# Residue replacements in an antibody Fv against a Lacal_2735 family protein

The target was a Lacal_2735 family protein: MSRINQLRRYRKHLEERYRRLVETANDYKYEDECKSDRSAFKAMKILEKLNRIKYLDEDMSNPIV

Starting Fv, numbered sequentially along each chain: VH: QVQLVQSGAEVKKPGSSVKVSCKASGGTFSSYGTSWVRQAPGQGLEWMGWINPKSGTTNYAQKFQGRVIITADESSNTAYMELNSLKSEDTAVYYCAKLAYRDDSSGRLRGAGAFGIWGQGTMVTVSS VL: DIVLTQTPLSLPVSLGDQASISCRSSQSFLSFFSLSYLHWYLQKPGQSPKLLIYKDSNRESGVPDRFSGSGSGTDFTLKISRVEAEDLGVYFCSQTSYSYPPTFGAGTKLELK

Computed backbone of the complex, before any changes:
Amino acid sequence: MSRINQLRRYRKHLEERYRRLVETANDYKYEDECKSDRSAFKAMKILEKLNRIKYLDEDMSNPIV
Amino acid sequence: QVQLVQSGAEVKKPGSSVKVSCKASGGTFSSYGTSWVRQAPGQGLEWMGWINPKSGTTNYAQKFQGRVIITADESSNTAYMELNSLKSEDTAVYYCAKLAYRDDSSGRLRGAGAFGIWGQGTMVTVSS
Amino acid sequence: DIVLTQTPLSLPVSLGDQASISCRSSQSFLSFFSLSYLHWYLQKPGQSPKLLIYKDSNRESGVPDRFSGSGSGTDFTLKISRVEAEDLGVYFCSQTSYSYPPTFGAGTKLELK
Repeated sequence: MSRINQLRRYRKHLEERYRRLVETANDYKYEDECKSDRSAFKAMKILEKLNRIKYLDEDMSNPIV
Repeated sequence: QVQLVQSGAEVKKPGSSVKVSCKASGGTFSSYGTSWVRQAPGQGLEWMGWINPKSGTTNYAQKFQGRVIITADESSNTAYMELNSLKSEDTAVYYCAKLAYRDDSSGRLRGAGAFGIWGQGTMVTVSS
Repeated sequence: DIVLTQTPLSLPVSLGDQASISCRSSQSFLSFFSLSYLHWYLQKPGQSPKLLIYKDSNRESGVPDRFSGSGSGTDFTLKISRVEAEDLGVYFCSQTSYSYPPTFGAGTKLELK
């Protein structure tokens, strides 16, 4: 598997995890505020990783072909 | 299924206070957080605030800050909403509500993100 | 705060008609978390609100499949494929997103012509 394809698969994994953390943050907001806030914080950290990958993917998606 | 039973209707004078109770009973339930929502006659719904009875944490809508006090007695599964300095515009039906829970694809209970369990409502009338 | 604007405010129908109710939000939920915490309730006279649809399109237990929710961005729709007498009442949309306090639409009264 090429490095670009590996990066895109990793990005999809992070996006799925990001979505689950956001769901937990919303689902527990009026039930368990600590769990909700922890999930929101973790989602923010994943978003930071996704933004770095988006930047790298844009650089790598401009091939000589 | 969990039932939420609220205290009876009240008639109050302007400037007084009201305290409405909400007791959870029956069934198996997985939601302990309790929100309070009111509805003036012929009007829409307005979220007032909520409490986590285990931590005692509360959060109030800005409109009600300083006038509303939400408390809970975990041992009796009862939440309370007290509204102070009553005005005629506080005439409304007051509801307690809890989040709905549903099974996810893995068979675990997850929140629906929505209020799915409601008390019967308590009419509070404020008139001179 | 997120303002939810429902249209129409009154929807006269005949039994068996299809009905469509719109809810527009003042801000997109998707731009923050890519998820729609937009819900639909039915309230009959003298009763508590009853949850019909949660998270845009998920039917609550016991809700007939003639009810469907859809939407994206700021525009959301509740559809009733064939209105029955038990469907009459006031429909509210509601949001419970993490970043904002819960808010409700003003309601749409579904009534007989």

All structures and binding effects described here were predicted by computation, not measured.

## VH G111A + VL T96V + VL Y100F

VH G111 in CDR-H3 grazed target D27. In CDR-L3, VL T96 grazed target N26, and the VL Y100 backbone hydrogen-bonded to target K29. The variant ranked higher than the starting design and became the running best.

VH A111 packed against target D27 and Y28, with a backbone hydrogen bond to the latter. VL V96 packed against target Y30, while VL F100 lost its bond and only brushed that tyrosine. Elsewhere, VH Y101 gained a hydrogen bond to target E31 and VL K55 a salt bridge to target E23, but VL Y37 lost its hydrogen bonds and VH L99 its packing. The small nonpolar side chains may have improved the fit, although no replacement could be credited individually.

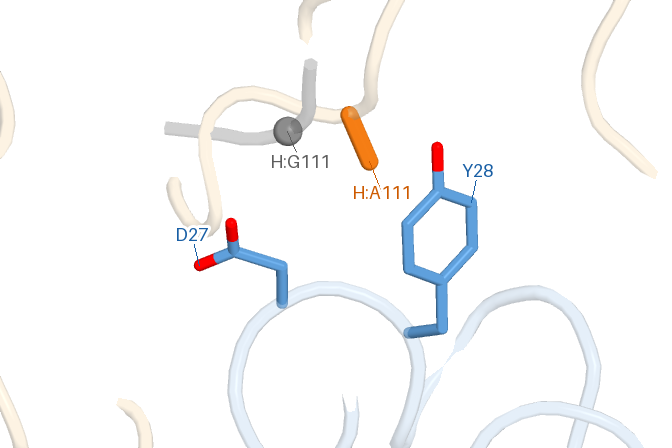
VH G111A beside target D27 and Y28, with the old residue gray, the new one orange and the target blue. Here and below, any dashes link polar atoms that lie close in one sampled model; the text counts only contacts that most of the models share.

## VH G33D

VH G33 in CDR-H1 made a backbone hydrogen bond to E31 in the target's loop. With aspartate there, the design ranked far lower than the running best. No reliable pose emerged, so the cause was uncertain, but the added side chain may have crowded the loop and repelled its acidic residues.

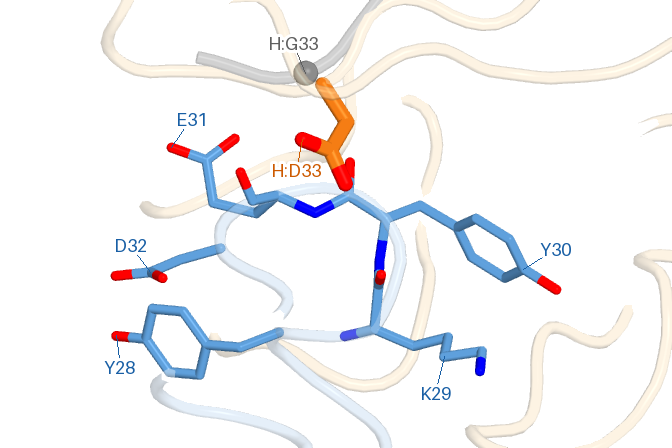
VH G33D overlaid on the earlier pose, with target Y28 through D32.

## VL Y98V

VL Y98 in CDR-L3 lay against target A25, N26, K29, S36, D37 and A40, and its side chain hydrogen-bonded to target D37. The replacement ranked far lower. Valine retained only the packing against target A25 and N26 and a backbone bond to the latter, and VL F32 lost contact with target L47. Valine was probably too short to span this helical surface, and it lacked a hydroxyl for the aspartate.

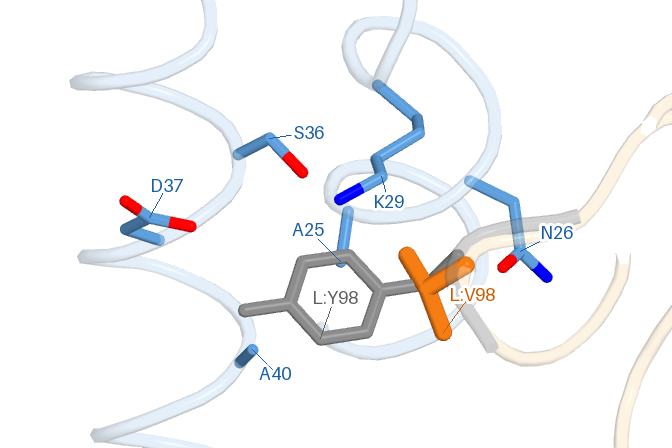
VL Y98V with target A25, N26, K29, S36, D37 and A40.

## VH Y101H

VH Y101 in CDR-H3 packed against target E31 and hydrogen-bonded to it. The ranking hardly moved, and tyrosine was retained. Histidine kept the hydrogen bond, which may have been enough despite the loss of the packing and of the VH Y32 backbone bond to the same glutamate.

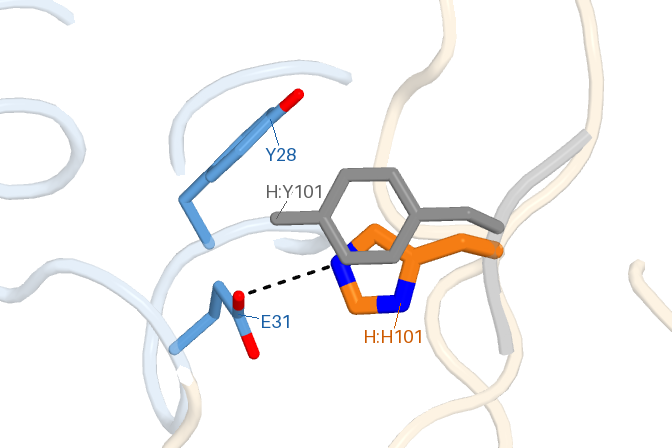
VH Y101H near target Y28 and E31.

## VH S55R

In CDR-H2, VH S55 hydrogen-bonded to target E33. The variant ranked about level with the running best and was not kept. Arginine formed a salt bridge with target E33 and touched target C34, while VH W50 lost its hydrogen bond to the target Y30 backbone. These effects may have cancelled.

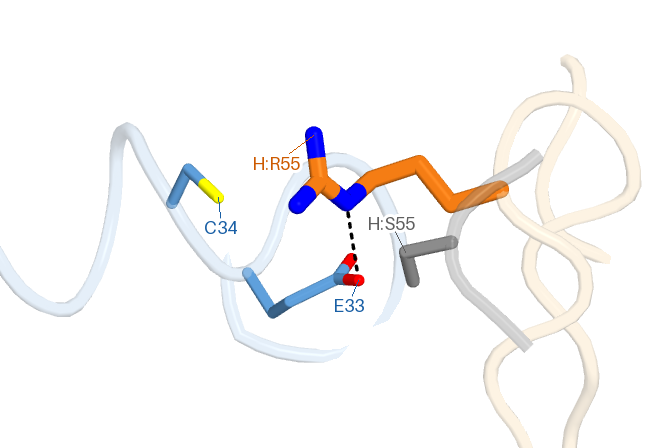
VH S55R beside target E33 and C34.

## VH S30I

VH S30 in CDR-H1 had only glancing contact with target E31. The replacement left the rank essentially unchanged and was set aside. Isoleucine made equally little contact, suggesting that this position was too peripheral for a larger hydrophobic group to help.

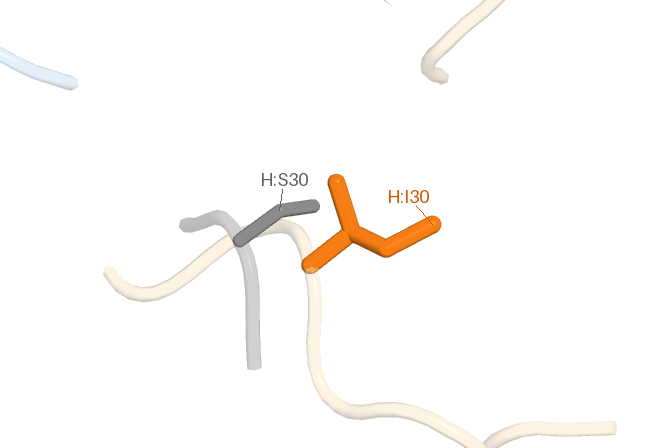
VH S30I, with no target residue near enough to draw.

## VL V96T

This replacement restored the starting CDR-L3 threonine where VL V96 rested against target Y30. It ranked about the same, so valine stayed. Threonine had no persistent target contact and the salt bridge from VL K55 to target E23 disappeared, while VL L35 gained packing against target N26. Valine therefore seemed unlikely to account for the first variant's gain by itself.

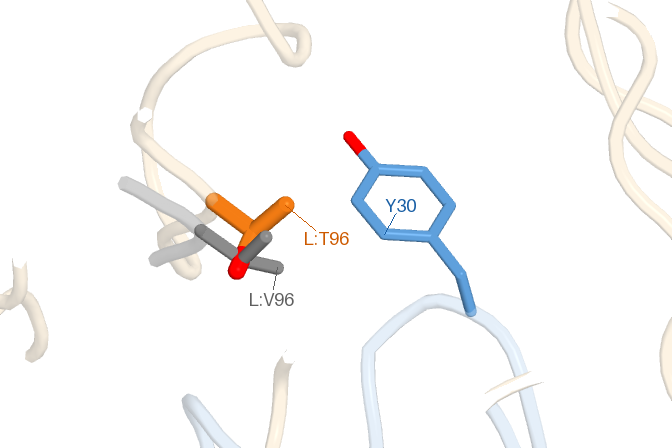
VL V96T beside target Y30.

## VL S31R

VL S31 in CDR-L1 skimmed target Y18. Arginine ranked neither clearly higher nor lower and was not adopted. It found no lasting partner on the target, which probably left its length and charge unused.

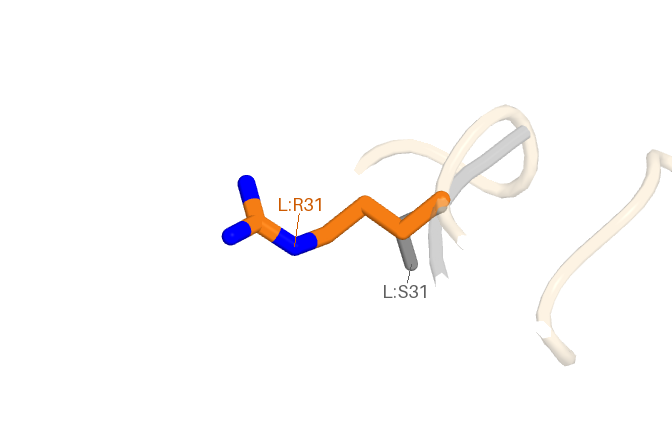
VL S31R, with no target residue within drawing range.

## VL Y37I

In the running best, VL Y37 in CDR-L1 packed against target E23. This variant ranked higher and became the new running best. Isoleucine packed against target N26 instead, about one helical turn along. Because the tyrosine had already lost its hydrogen bonds to the target, a compact, branched side chain may have fitted better at little cost.

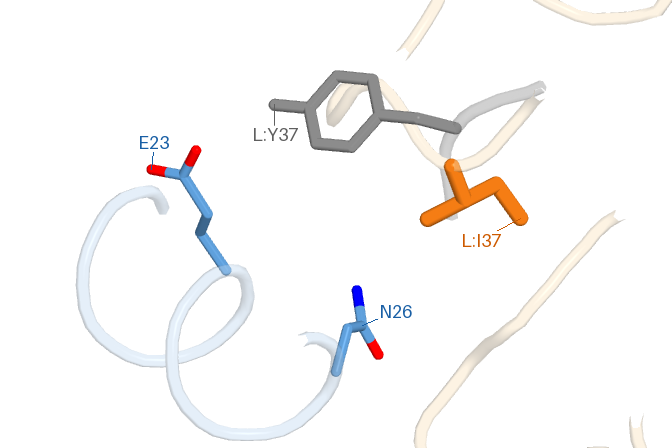
VL Y37I with target E23 and N26.

## VH Y101H + VH R102Y + VH L109R

Within CDR-H3, VH Y101 bonded to and packed against target E31, VH R102 had no stable contact, and VH L109 brushed target Y28. The combination ranked roughly level with the running best and was not carried forward.

VH H101 kept the hydrogen bond, while VH Y102 and VH R109 only grazed the target. VH L99 and VH A111 gained packing against the target loop, but VH S31, Y32 and G33 lost hydrogen bonds to target E31, and VH R110 approached the like-charged target K35. Gains and losses plausibly balanced.

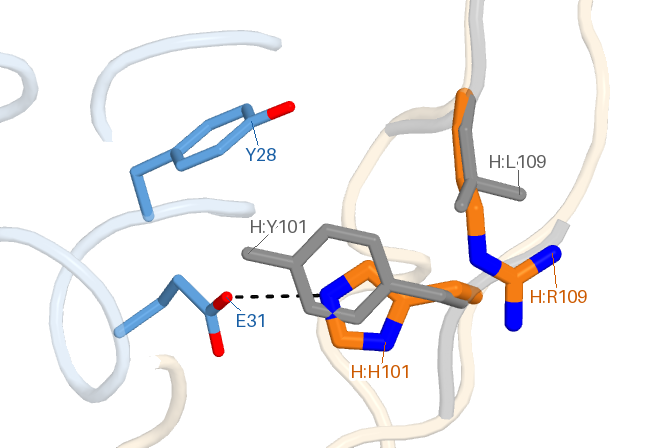
VH Y101H + VH L109R with target Y28 and E31.

## VH S31D + VH Y101L + VH R110T

VH S31 in CDR-H1 and VH Y101 both hydrogen-bonded to target E31. VH R110 in CDR-H3 bonded to target T24, formed a salt bridge with target D27 and lay against target Y28. Together, the replacements ranked far lower.

VH L101 and VH T110 made no sustained contact, and VH D31 merely grazed target E31. The VH Y32 and G33 backbone bonds also went, as did VH W50 packing against target E33. Removing donors and a positive charge while adding a carboxylate probably suited this acidic surface poorly.

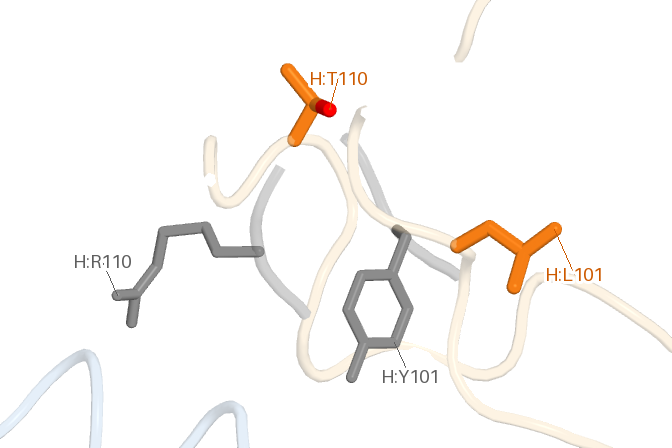
VH R110T + VH Y101L, with the old binder overlaid on the new pose and no target residue close enough to draw.

## VH S35D + VL F33W + VL F100Y

VH S35 in CDR-H1 and VL F100 in CDR-L3 lightly touched target Y30, and VL F33 in CDR-L1 packed against target V22. The variant ranked far lower than the running best.

VL W33 lay against target E15 and Y18 instead, while the other replaced positions still grazed target Y30. VH S31 lost its bond to target E31, and VH N52 its contacts with target E33. Either the added charge near the acidic loop or the larger ring could have disturbed the fit.

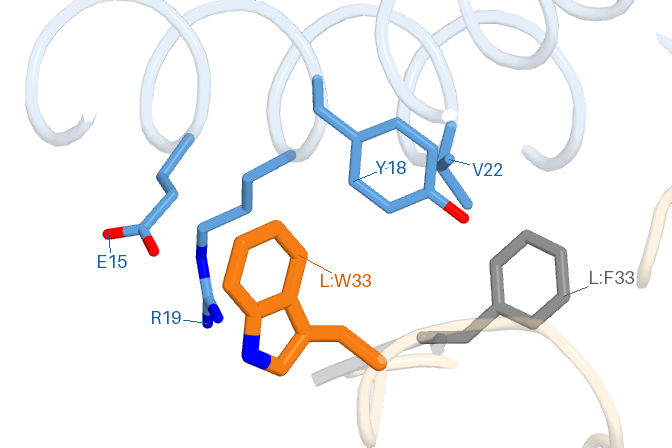
VL F33W with target E15, Y18, R19 and V22.

## VH Y32F + VL F33V + VL S97N

VH Y32 in CDR-H1 held target E31 through packing and hydrogen bonds. VL F33 rested on target V22, and VL S97 in CDR-L3 skimmed target N26, K29 and Y30. The resulting rank was far lower.

VH F32 barely reached target E31, VL V33 met target E15 and Y18, and VL N97 bonded to the target N26 backbone. Contacts from VH S31 to target E31, VL K55 to target E23 and VL Y98 to target S36 were lost. Fewer bonds around target E31 may have contributed, though the missing hydroxyl was not tested alone.

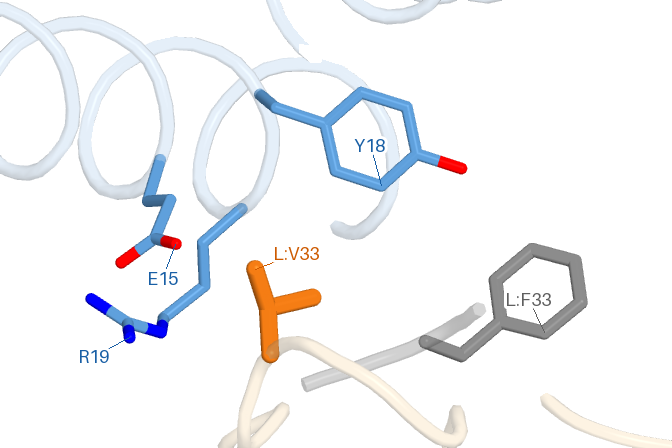
VL F33V with target E15, Y18 and R19, the old binder overlaid on the new pose.

## VH Y32P + VL K55R + VL Y98V

VH Y32 bonded to target E31, VL K55 in CDR-L2 formed salt bridges with target E23 and D27, and VL Y98 spanned the helical surface. This combination ranked far lower, and its pose was too uncertain to assign contacts. VL Y98V had already been costly alone, and proline, lacking a backbone NH, may have added to the loss. The arginine's effect could not be separated.

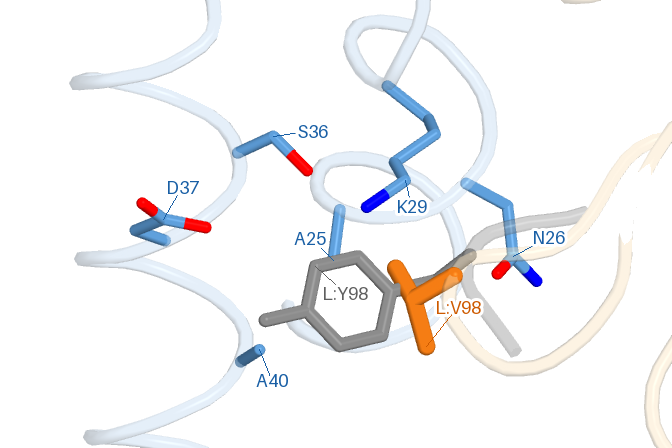
VL Y98V shown with target A25, N26, K29, S36, D37 and A40.

## VH G33L + VH L109I + VH R110L

The VH G33 backbone bonded to target E31, VH L109 brushed target Y28, and VH R110 engaged target T24, D27 and Y28. The variant ranked far lower and yielded no dependable pose. Leucine at VH 33 may have crowded the loop, as suspected for aspartate, and leucine at VH 110 could not supply arginine's polar interactions.

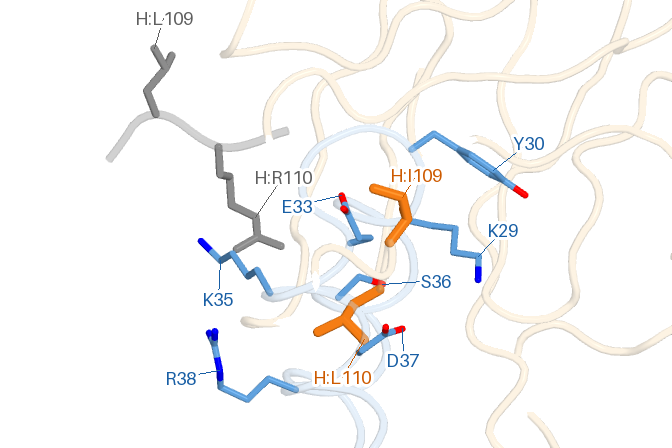
VH R110L + VH L109I overlaid on the earlier pose, with target residues including K29, Y30, E33 and D37.

## VH G111A + VL Y37I + VL T96V + VL Y100F

The overall best design carried these replacements. It ranked far higher than the start, and its interface was predicted with moderate confidence.

Final sequence: VH: QVQLVQSGAEVKKPGSSVKVSCKASGGTFSSYGTSWVRQAPGQGLEWMGWINPKSGTTNYAQKFQGRVIITADESSNTAYMELNSLKSEDTAVYYCAKLAYRDDSSGRLRAAGAFGIWGQGTMVTVSS VL: DIVLTQTPLSLPVSLGDQASISCRSSQSFLSFFSLSILHWYLQKPGQSPKLLIYKDSNRESGVPDRFSGSGSGTDFTLKISRVEAEDLGVYFCSQVSYSFPPTFGAGTKLELK

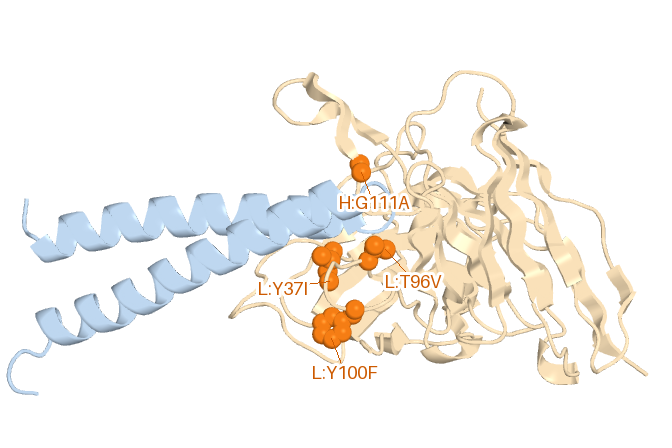
The final complex, with the target pale blue, the binder pale orange and side chains differing from the start as orange spheres.

The predictions favored hydrogen-bond donors and positive charges facing the target's acidic residues: VH S31, Y32, Y101 and the G33 backbone at target E31; VH N52, S55 and T57 at target E33; and VH R110 and VL K55 at target D27. Target Y30 sat against a hydrophobic surface formed by VH W47, VH W50, VL V96 and VL P102. Along the helices, the predictions favored tyrosine's reach at VL 98 and a compact isoleucine at VL 37. The small VH A111 also fitted, though it was tested only in combination.

The clearest changes to avoid for predicted binding were shortening VL Y98 and giving VH G33 a bulky or acidic side chain. Combinations that added acid near the target loop, or removed the polar groups of VH Y32 or VH R110, also ranked far lower. Extra bulk at the peripheral VH 30, or charge at VL 31, brought no predicted benefit.